Designing a nanobody against a molybdopterin-binding protein

How can a binder cover a greasy patch without stranding the polar groups around it? This site, on a molybdopterin-binding protein from Thermotogaceae, mixes leucines, isoleucines and tyrosines with charged side chains and loop backbone. Burying nonpolar surface pays, but polar groups that lose their water need new partners.

Target sequence: MIVCIFVESSEHFKERVKDWFKERKMQVRFVESEANVDKLTELLFEHARDDTQLVLVLGGVDVRSRAVSSIALKRIADERIYTLETYLCEYIAENCPECLLTSPTVGLRNRTIMISLPDHEVIFKLLSLILSTLERGG

Starting nanobody: QVQLQESGGGLVQPGGSLRLSCAASGSVYSVLIYGWYRQAPGKQRELVAAIFIDGGTYYADSVKGRFTISRDNAKNTVYLQMNSLKPEDTAVYYCTALSIKLARYYWGQGTQVTVSS

A model of the two together, with the target as the first chain:
Amino acid sequence: MIVCIFVESSEHFKERVKDWFKERKMQVRFVESEANVDKLTELLFEHARDDTQLVLVLGGVDVRSRAVSSIALKRIADERIYTLETYLCEYIAENCPECLLTSPTVGLRNRTIMISLPDHEVIFKLLSLILSTLERGG
Amino acid sequence: QVQLQESGGGLVQPGGSLRLSCAASGSVYSVLIYGWYRQAPGKQRELVAAIFIDGGTYYADSVKGRFTISRDNAKNTVYLQMNSLKPEDTAVYYCTALSIKLARYYWGQGTQVTVSS
Repeated sequence: MIVCIFVESSEHFKERVKDWFKERKMQVRFVESEANVDKLTELLFEHARDDTQLVLVLGGVDVRSRAVSSIALKRIADERIYTLETYLCEYIAENCPECLLTSPTVGLRNRTIMISLPDHEVIFKLLSLILSTLERGG
Repeated sequence: QVQLQESGGGLVQPGGSLRLSCAASGSVYSVLIYGWYRQAPGKQRELVAAIFIDGGTYYADSVKGRFTISRDNAKNTVYLQMNSLKPEDTAVYYCTALSIKLARYYWGQGTQVTVSS
């Protein structure tokens, strides 16, 4: 199962994400949160369970606004996954100049991978890559 | 499950070369990213290089131009070609694999690289 947390995202962006997953016939639980470290930590703890493969946190990664999603993720992760983190950072820097001050973060807790990303159109190519192995076979 | 086995480490003189191999087995089609980390005595583990399912690569600044990561999909093996080796490259090198599908970050046992005269 995939959980997608929107952090104070616009209605337009949320609709684009929901449509993107619907077009791919993926079962996703959508959750909304305010941009608050304690609330996000609580939600991540709640959803980082054995039956959840992936938690996506969309928004709250801009360092000018404390990158609350990335802070919460770092607080609760058992292990950081720098290989994917580095790829995300480089892709975003190359393809979204207005996203340069974002801090995407990737962590593992139990059997759940957690990823924070900007709530920006740049992420759809990244989602295609991240989810590419879920559609068929092992 | 994915299993990772490193090989190719050893003792080499400064300026020399080594090629590390990481043989992957098990659910290898689920792997999104392979990576190499290294850890020197008394230091924190650091990411050295990564290769992504789409062929993209990453290199740490300290190894750019000297190290090359590659993969052979037929052999399910990832390589780290290390050229112009320096004493500061001395470390245990670990292969890693990320699977989103399995929700796991796999590590090998590590292979020692020693650059010394």

Nothing here is measured: both structures and outcomes come from computer prediction. Residues are numbered sequentially along each chain, without an antibody numbering scheme. Every replacement is in the nanobody, and each mutant is compared with the reference, the best design so far, which is initially the starting nanobody.

1. What happens with V28T and I53D, in CDR1 and CDR2, plus K101R in CDR3? Result: the mutant scores below the reference. Binder Asp53 trades packing on target Leu129 for a salt bridge to target Arg136, which may be poor compensation at an exposed edge. Binder Arg101 keeps its backbone hydrogen bond to target Gln53 but loses target Gly138. Binder position 28 has no steady contact either way.

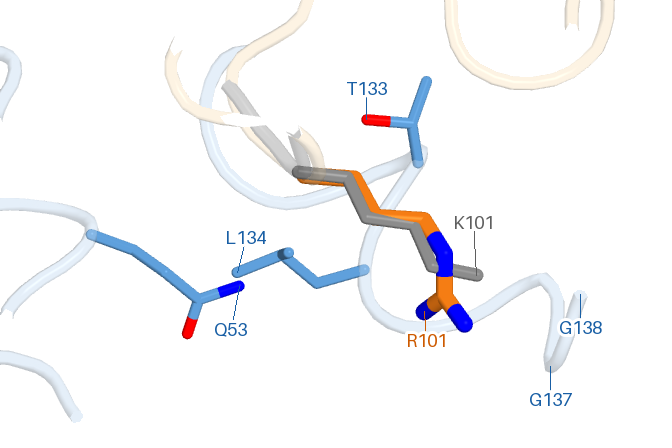
K101R near target Gln53, Leu134 and Gly138, with the old side chain gray, the new one orange and target residues blue. The close-ups each come from a single predicted structure, whose polar contacts are dashed; the discussion ignores those that don't recur across predictions.

2. How do F52I and Y58D in CDR2 fare with L98Y in CDR3? Result: they are predicted to impair binding severely, and no reliable complex emerges. Binder Phe52 had covered target Thr83 and Tyr87, Tyr58 had covered target Thr86 and Glu90, and Leu98 target Ile81 and Leu84. An aspartate near target Glu90 could be repelled, but any of the three changes may be responsible.

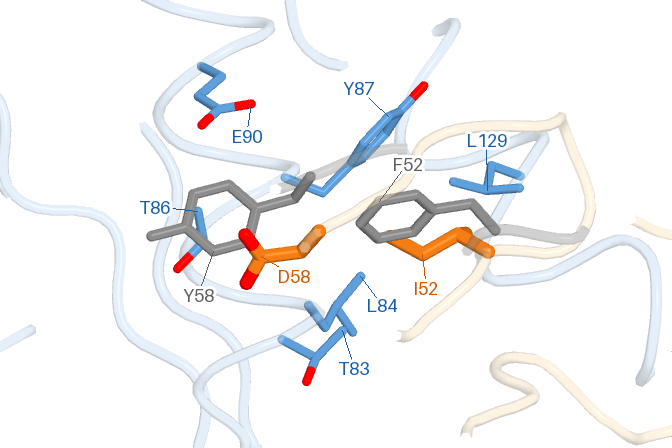
F52I and Y58D with target Thr83, Thr86, Tyr87 and Glu90.

3. What about two smaller side chains, S30A in CDR1 and I53V? Result: the modelled interface deteriorates. Binder position 30 only grazes target Thr133, before and after. Binder Val53, one carbon shorter than isoleucine, merely brushes target Leu129 and Ser132, so lost packing is the likelier cause.

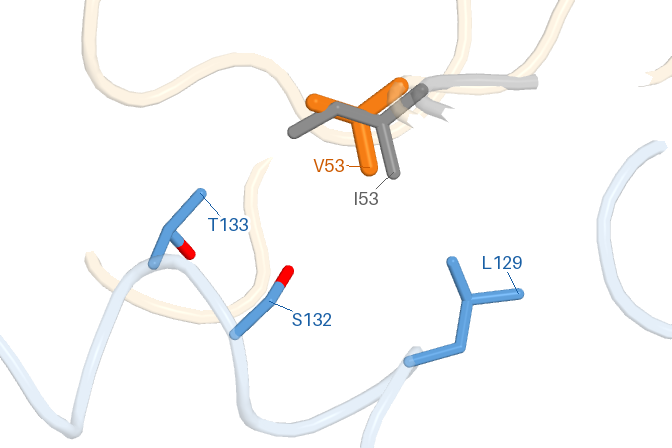
I53V beside target Leu129, Ser132 and Thr133.

4. What do S30N and L32K do in CDR1? Result: the mutant scores far below the reference, with no dependable placement on the target. Binder Leu32 had rested on target Leu129 and Ile130. Putting a charge against these nonpolar side chains probably costs more than altering the peripheral binder Ser30.

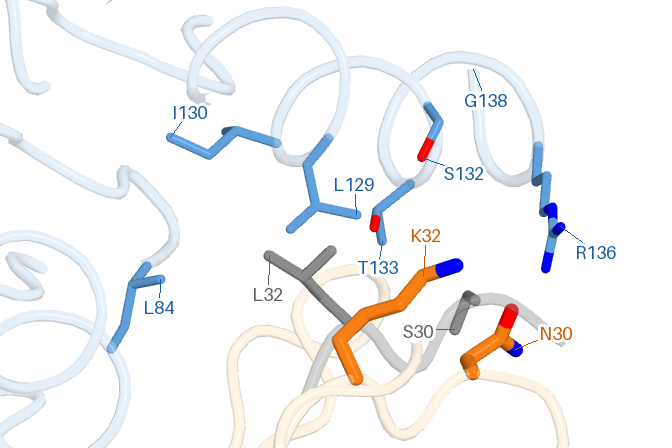
L32K and S30N with target Leu129, Ile130 and Thr133.

5. How does A103R in CDR3 combine with S30T and I53D? Result: the set is predicted to diminish binding. Binder Arg103 adds hydrogen bonds to the backbone of target Arg49, Asp50, Thr52 and Arg111, though it sits near the like charge of Arg111. Binder Asp53 again swaps target Leu129 for Arg136, while binder Leu32 loses target Leu129 and binder Asp54 its hydrogen bond to target Tyr87. These losses may outweigh the gains.

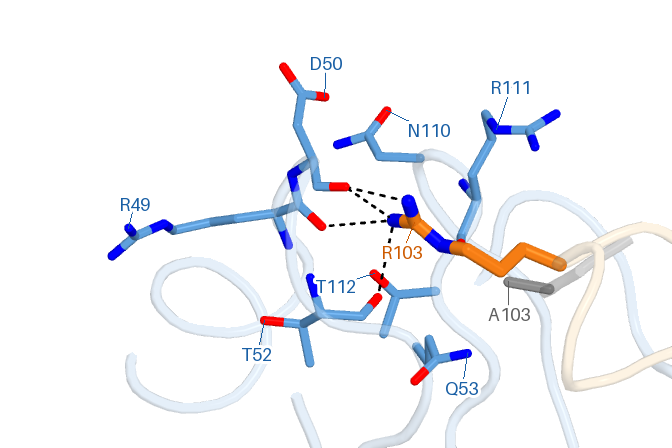
A103R with target Arg49, Asp50, Thr52 and Arg111.

6. What follows from D54W in CDR2, with L98I and I100M in CDR3? Result: the modelled interface deteriorates sharply, and the nanobody docks differently. Binder Trp54 now lies on target Asp38, Thr41, Glu42 and Arg75 instead of Tyr87 and Leu129. Binder positions 98 and 100 abandon target Ile81, Leu84, Ile113 and Ile130 for glancing contacts elsewhere. Which replacement drives the move is unclear.

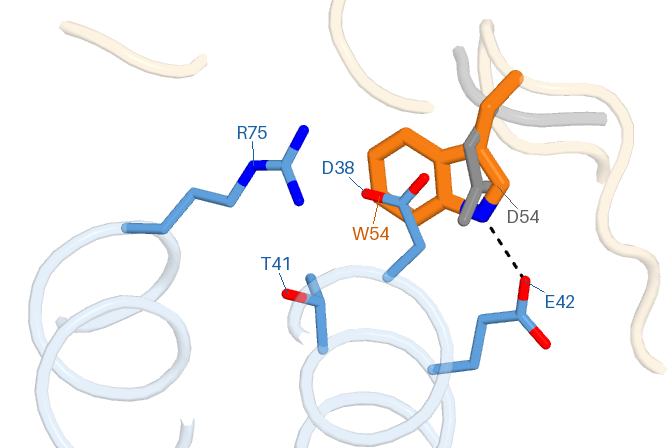
D54W with target Asp38, Thr41, Glu42 and Arg75, the two binders superimposed.

7. How does F52H fare alongside L102R in CDR3? Result: the pair is predicted to impair binding greatly, leaving the docking uncertain. Histidine is a smaller, more polar ring than binder Phe52, which lay on target Thr83 and Tyr87. Binder Leu102 had no steady contact, so the contacts cannot explain any part it plays.

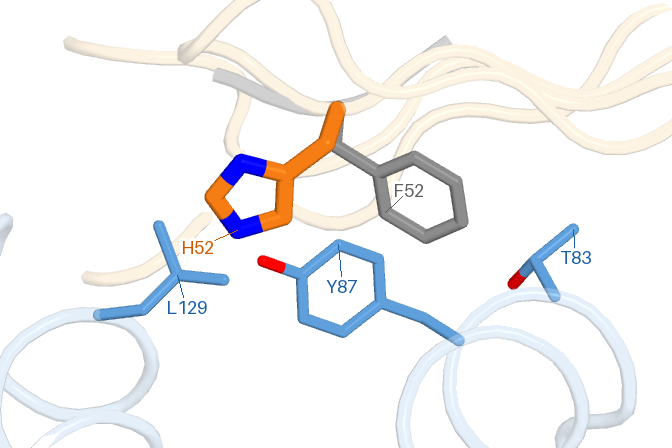
F52H near target Thr83, Tyr87 and Leu129, with the mutant overlaid on the reference.

8. What about G35S in CDR1, with D54T and Y58T? Result: this mutant scores far below the reference and finds no convincing binding mode. The replacements remove the carboxylate that hydrogen-bonded to target Tyr87 and the ring that covered target Thr86 and Glu90. They also add a side chain close to target Thr83. Each is a plausible cost.

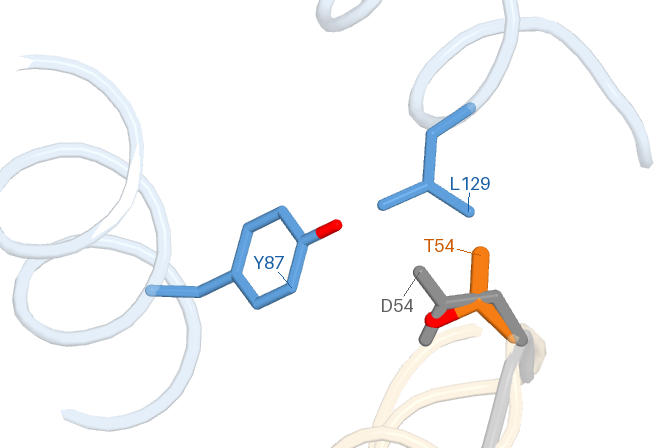
D54T near target Tyr87 and Leu129, with the mutant overlaid on the reference.

9. What happens when I53V is paired with Y105M in CDR3? Result: the two are predicted to diminish binding. Binder Val53 again makes only light contact with target Leu129. Binder Met105 keeps the tyrosine's packing on target Ile81 but loses target Glu79 and the hydrogen bond to target Thr83. Binder Trp107 also loses its bond to target Glu79.

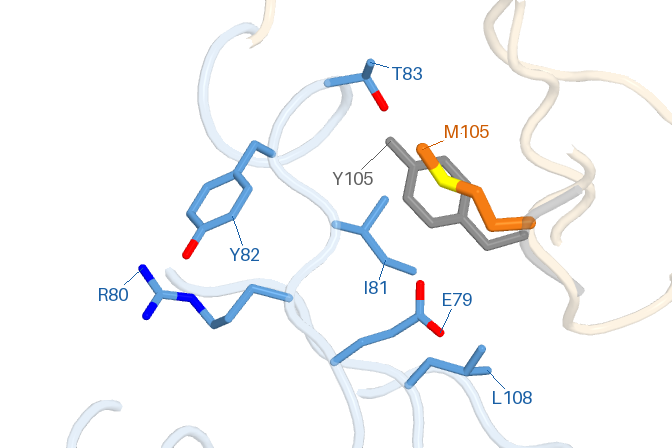
Y105M with target Glu79, Ile81 and Thr83.

10. How do F52H, K101R and Y105L work together? Result: the mutant scores about level with the reference, which stays in place. Binder His52 packs on target Tyr87 and Leu129, and binder Arg101 adds a hydrogen bond to the backbone of target Thr133. Binder Leu105 loses target Ile81 and Thr83, so gains and losses may cancel. Histidine can evidently fit at 52, which casts suspicion on L102R in mutant 7.

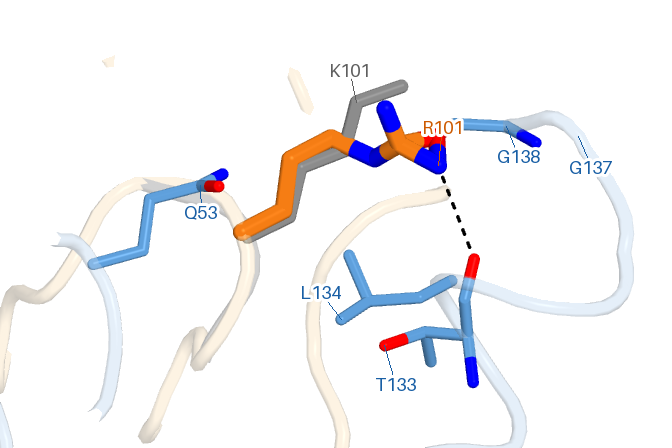
K101R with target Gln53, Thr133 and Leu134.

11. And F52H with A103R? Result: the pair is predicted to boost binding, and this mutant becomes the reference. Binder His52 keeps target Tyr87 but loses Thr83. Binder Arg103 retains alanine's packing on target Gln53 and Arg111 and hydrogen-bonds to the backbone of target Arg49, Asp50, Thr52 and Arg111. Arginine's several donors suit a loop's carbonyl oxygens, so it is the likelier contributor, this time without I53D or S30T.

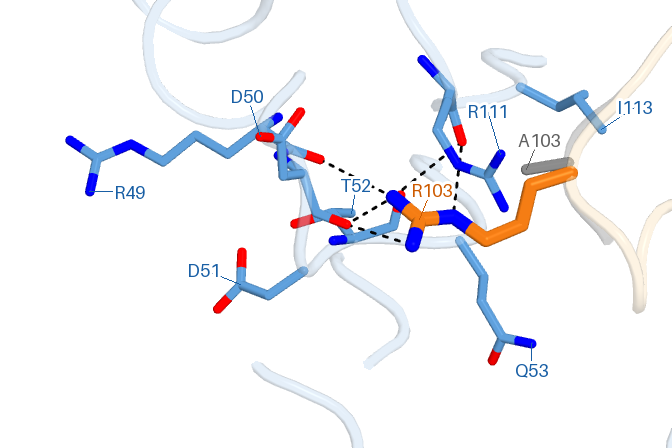
A103R with target Arg49, Asp50, Thr52, Gln53 and Arg111.

12. What do V31T and Y34I in CDR1 do with Y58F? Result: the modelled interface deteriorates badly, and no trustworthy complex forms. Binder Val31 and Tyr34 had only skimmed target Thr133 and Thr83, respectively. Binder position 58, which faced target Thr86 and Glu90, loses just a hydroxyl. The contacts do not explain so large an effect.

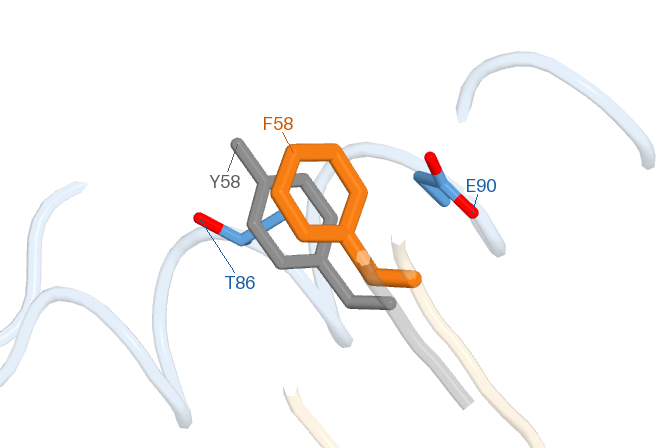
Y58F beside target Thr86 and Glu90.

13. What about two larger CDR3 side chains, L102Y and Y105W? Result: they are predicted to impair binding heavily, with no clear docking position. In the reference, the backbone of binder Leu102 hydrogen-bonds to target Arg111, and binder Tyr105 lies against target Glu79, Ile81 and Thr83. Extra bulk might crowd the interface or reshape the loop.

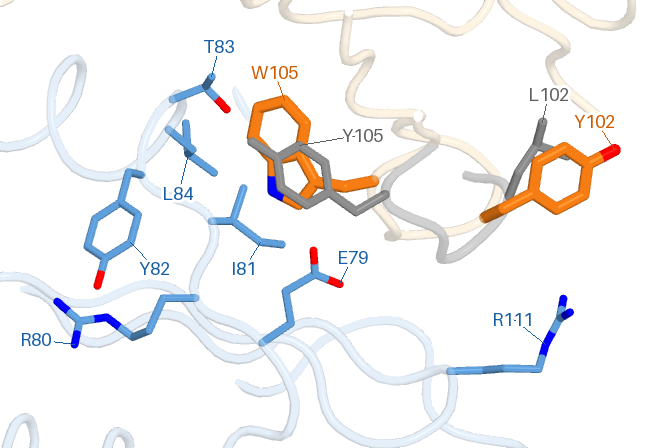
Y105W and L102Y near target Glu79, Ile81, Thr83 and Arg111, with the mutant overlaid on the reference.

14. How do S30T and V31I fare with the reversion H52F? Result: the mutant scores below the reference. Either ring at binder position 52 packs on target Tyr87. Binder Ile31 loses valine's faint contact with target Thr133, and framework Tyr37 loses a hydrogen bond to the backbone of target Tyr82. These modest shifts identify no clear cause.

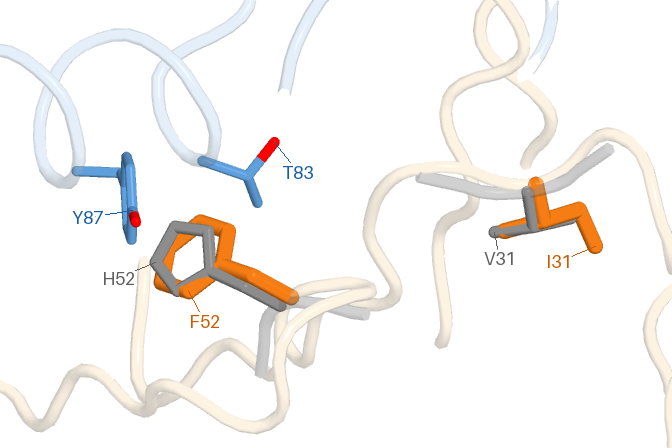
H52F and V31I, with target Thr83 and Tyr87.

15. What happens when H52F comes with Y29S in CDR1 and Y105E? Result: the modelled interface improves, and all three replacements pass into the new reference. Binder Phe52 now spans target Leu84, Tyr87 and Leu129. Binder Glu105 keeps the packing on target Ile81 and the hydrogen bond to Thr83, while Ser29 gives up faint contacts with target Thr133 and Arg136. Framework Tyr37 shifts its hydrogen bond to the backbone of target Thr83. The binder may settle more snugly, though no single replacement can be credited.

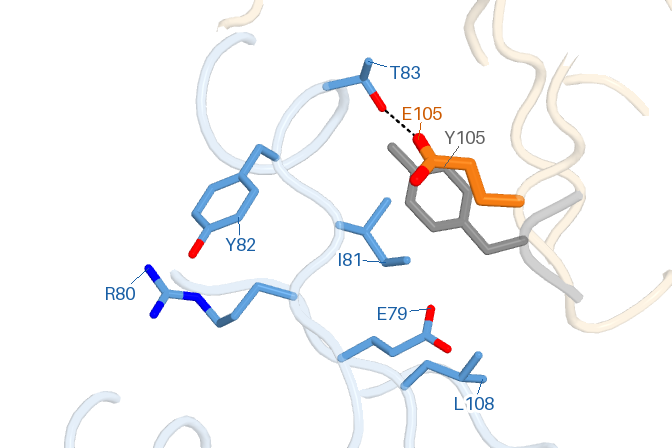
Y105E with target Glu79, Ile81 and Thr83.

16. What about F52D and G56H, both in CDR2? Result: they are predicted to diminish binding. Binder Asp52 gains a hydrogen bond to target Tyr87 but loses target Leu84, as do binder Leu32 and Ile33. Binder position 56 only brushes target Tyr87 in either form. A small carboxylate probably covers this nonpolar patch less well than a ring.

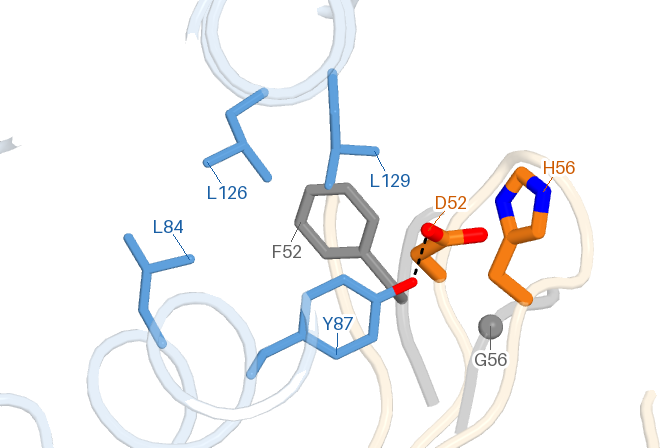
F52D and G56H with target Leu84, Tyr87 and Leu129.

17. How do L32I and R103Q compare? Result: the modelled interface deteriorates. Binder Leu32 had packed on target Leu84, Ile130 and Thr133, whereas isoleucine, branching closer to the backbone, makes only light contacts. Binder Gln103 removes the like charge near target Arg111 and still bonds to the loop backbone, through target Thr52 rather than Asp50. Looser packing at 32 may be the greater cost.

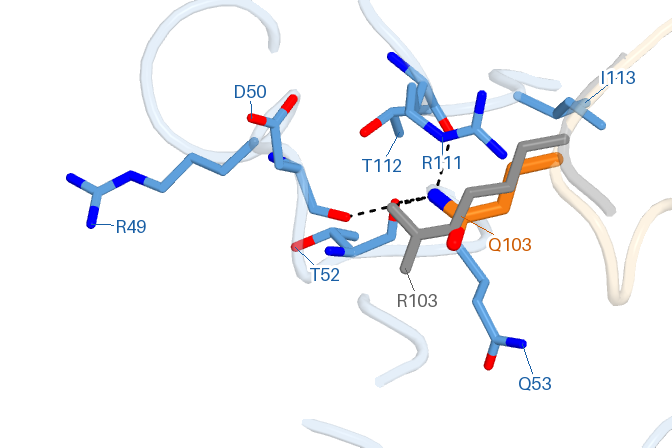
R103Q with target Asp50, Thr52, Gln53 and Arg111.

18. What do L32F and Y58E do together? Result: this mutant scores far below the reference. Binder Phe32 reaches further, adding target Tyr87 and Leu129, but binder Phe52 loses that same leucine. Binder Glu58 still lies on target Thr86 and Glu90, now placing one negative charge beside another. Repulsion, crowding or both could be responsible.

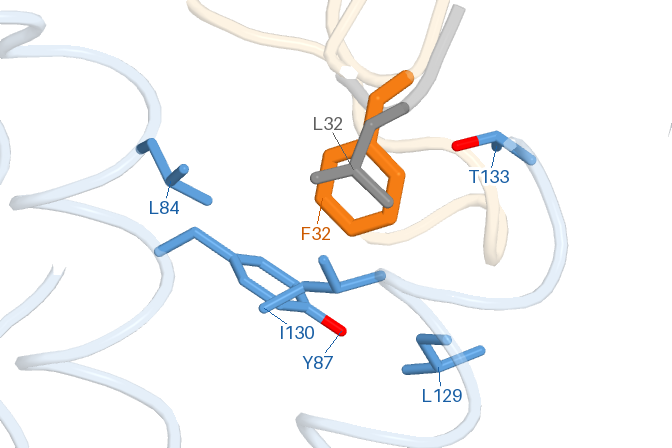
L32F with target Leu84, Tyr87, Leu129, Ile130 and Thr133.

The best design overall is mutant 15, which carries Y29S, A103R and Y105E, with Phe52 restored. It scores far above the starting nanobody, and its interface is predicted with confidence.

Final nanobody: QVQLQESGGGLVQPGGSLRLSCAASGSVSSVLIYGWYRQAPGKQRELVAAIFIDGGTYYADSVKGRFTISRDNAKNTVYLQMNSLKPEDTAVYYCTALSIKLRREYWGQGTQVTVSS

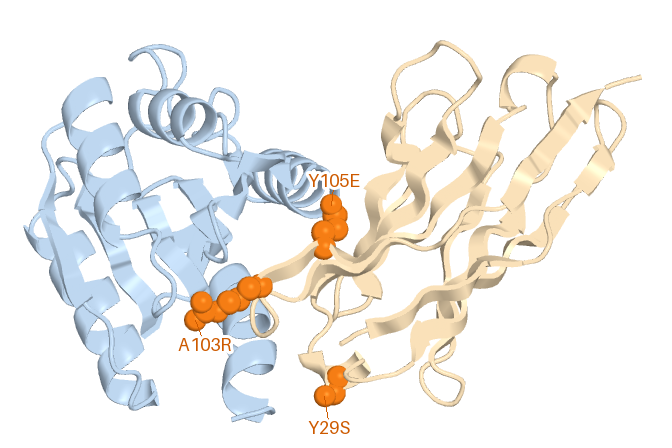
The final complex, with the target pale blue, the binder pale orange and side chains that differ from the start as orange spheres.

What does this target want from a binder? The predictions favor a nonpolar center: binder Leu32, Ile33, Ile53 and a ring at 52 over target Leu84, Tyr87, Leu129 and Ile130, with binder Leu98 and Ile100 covering target Ile81, Ile113 and Leu134. Framework Tyr37 and Leu47 support this around target Thr83. At the edges, they favor arginine at binder position 103, bonding to the target backbone around Asp50 and Arg111. Position 105 does best with glutamate or tyrosine, which both pack on target Ile81 and hydrogen-bond to Thr83.

The predictions also favor keeping binder Asp54, Tyr58 and Leu102, since every mutant altering one of them scores far lower, although none changes it alone. On similarly combined evidence, they argue against lysine or a different nonpolar shape at binder position 32, aspartate at 52, shorter or charged residues at 53, and an acid facing target Glu90.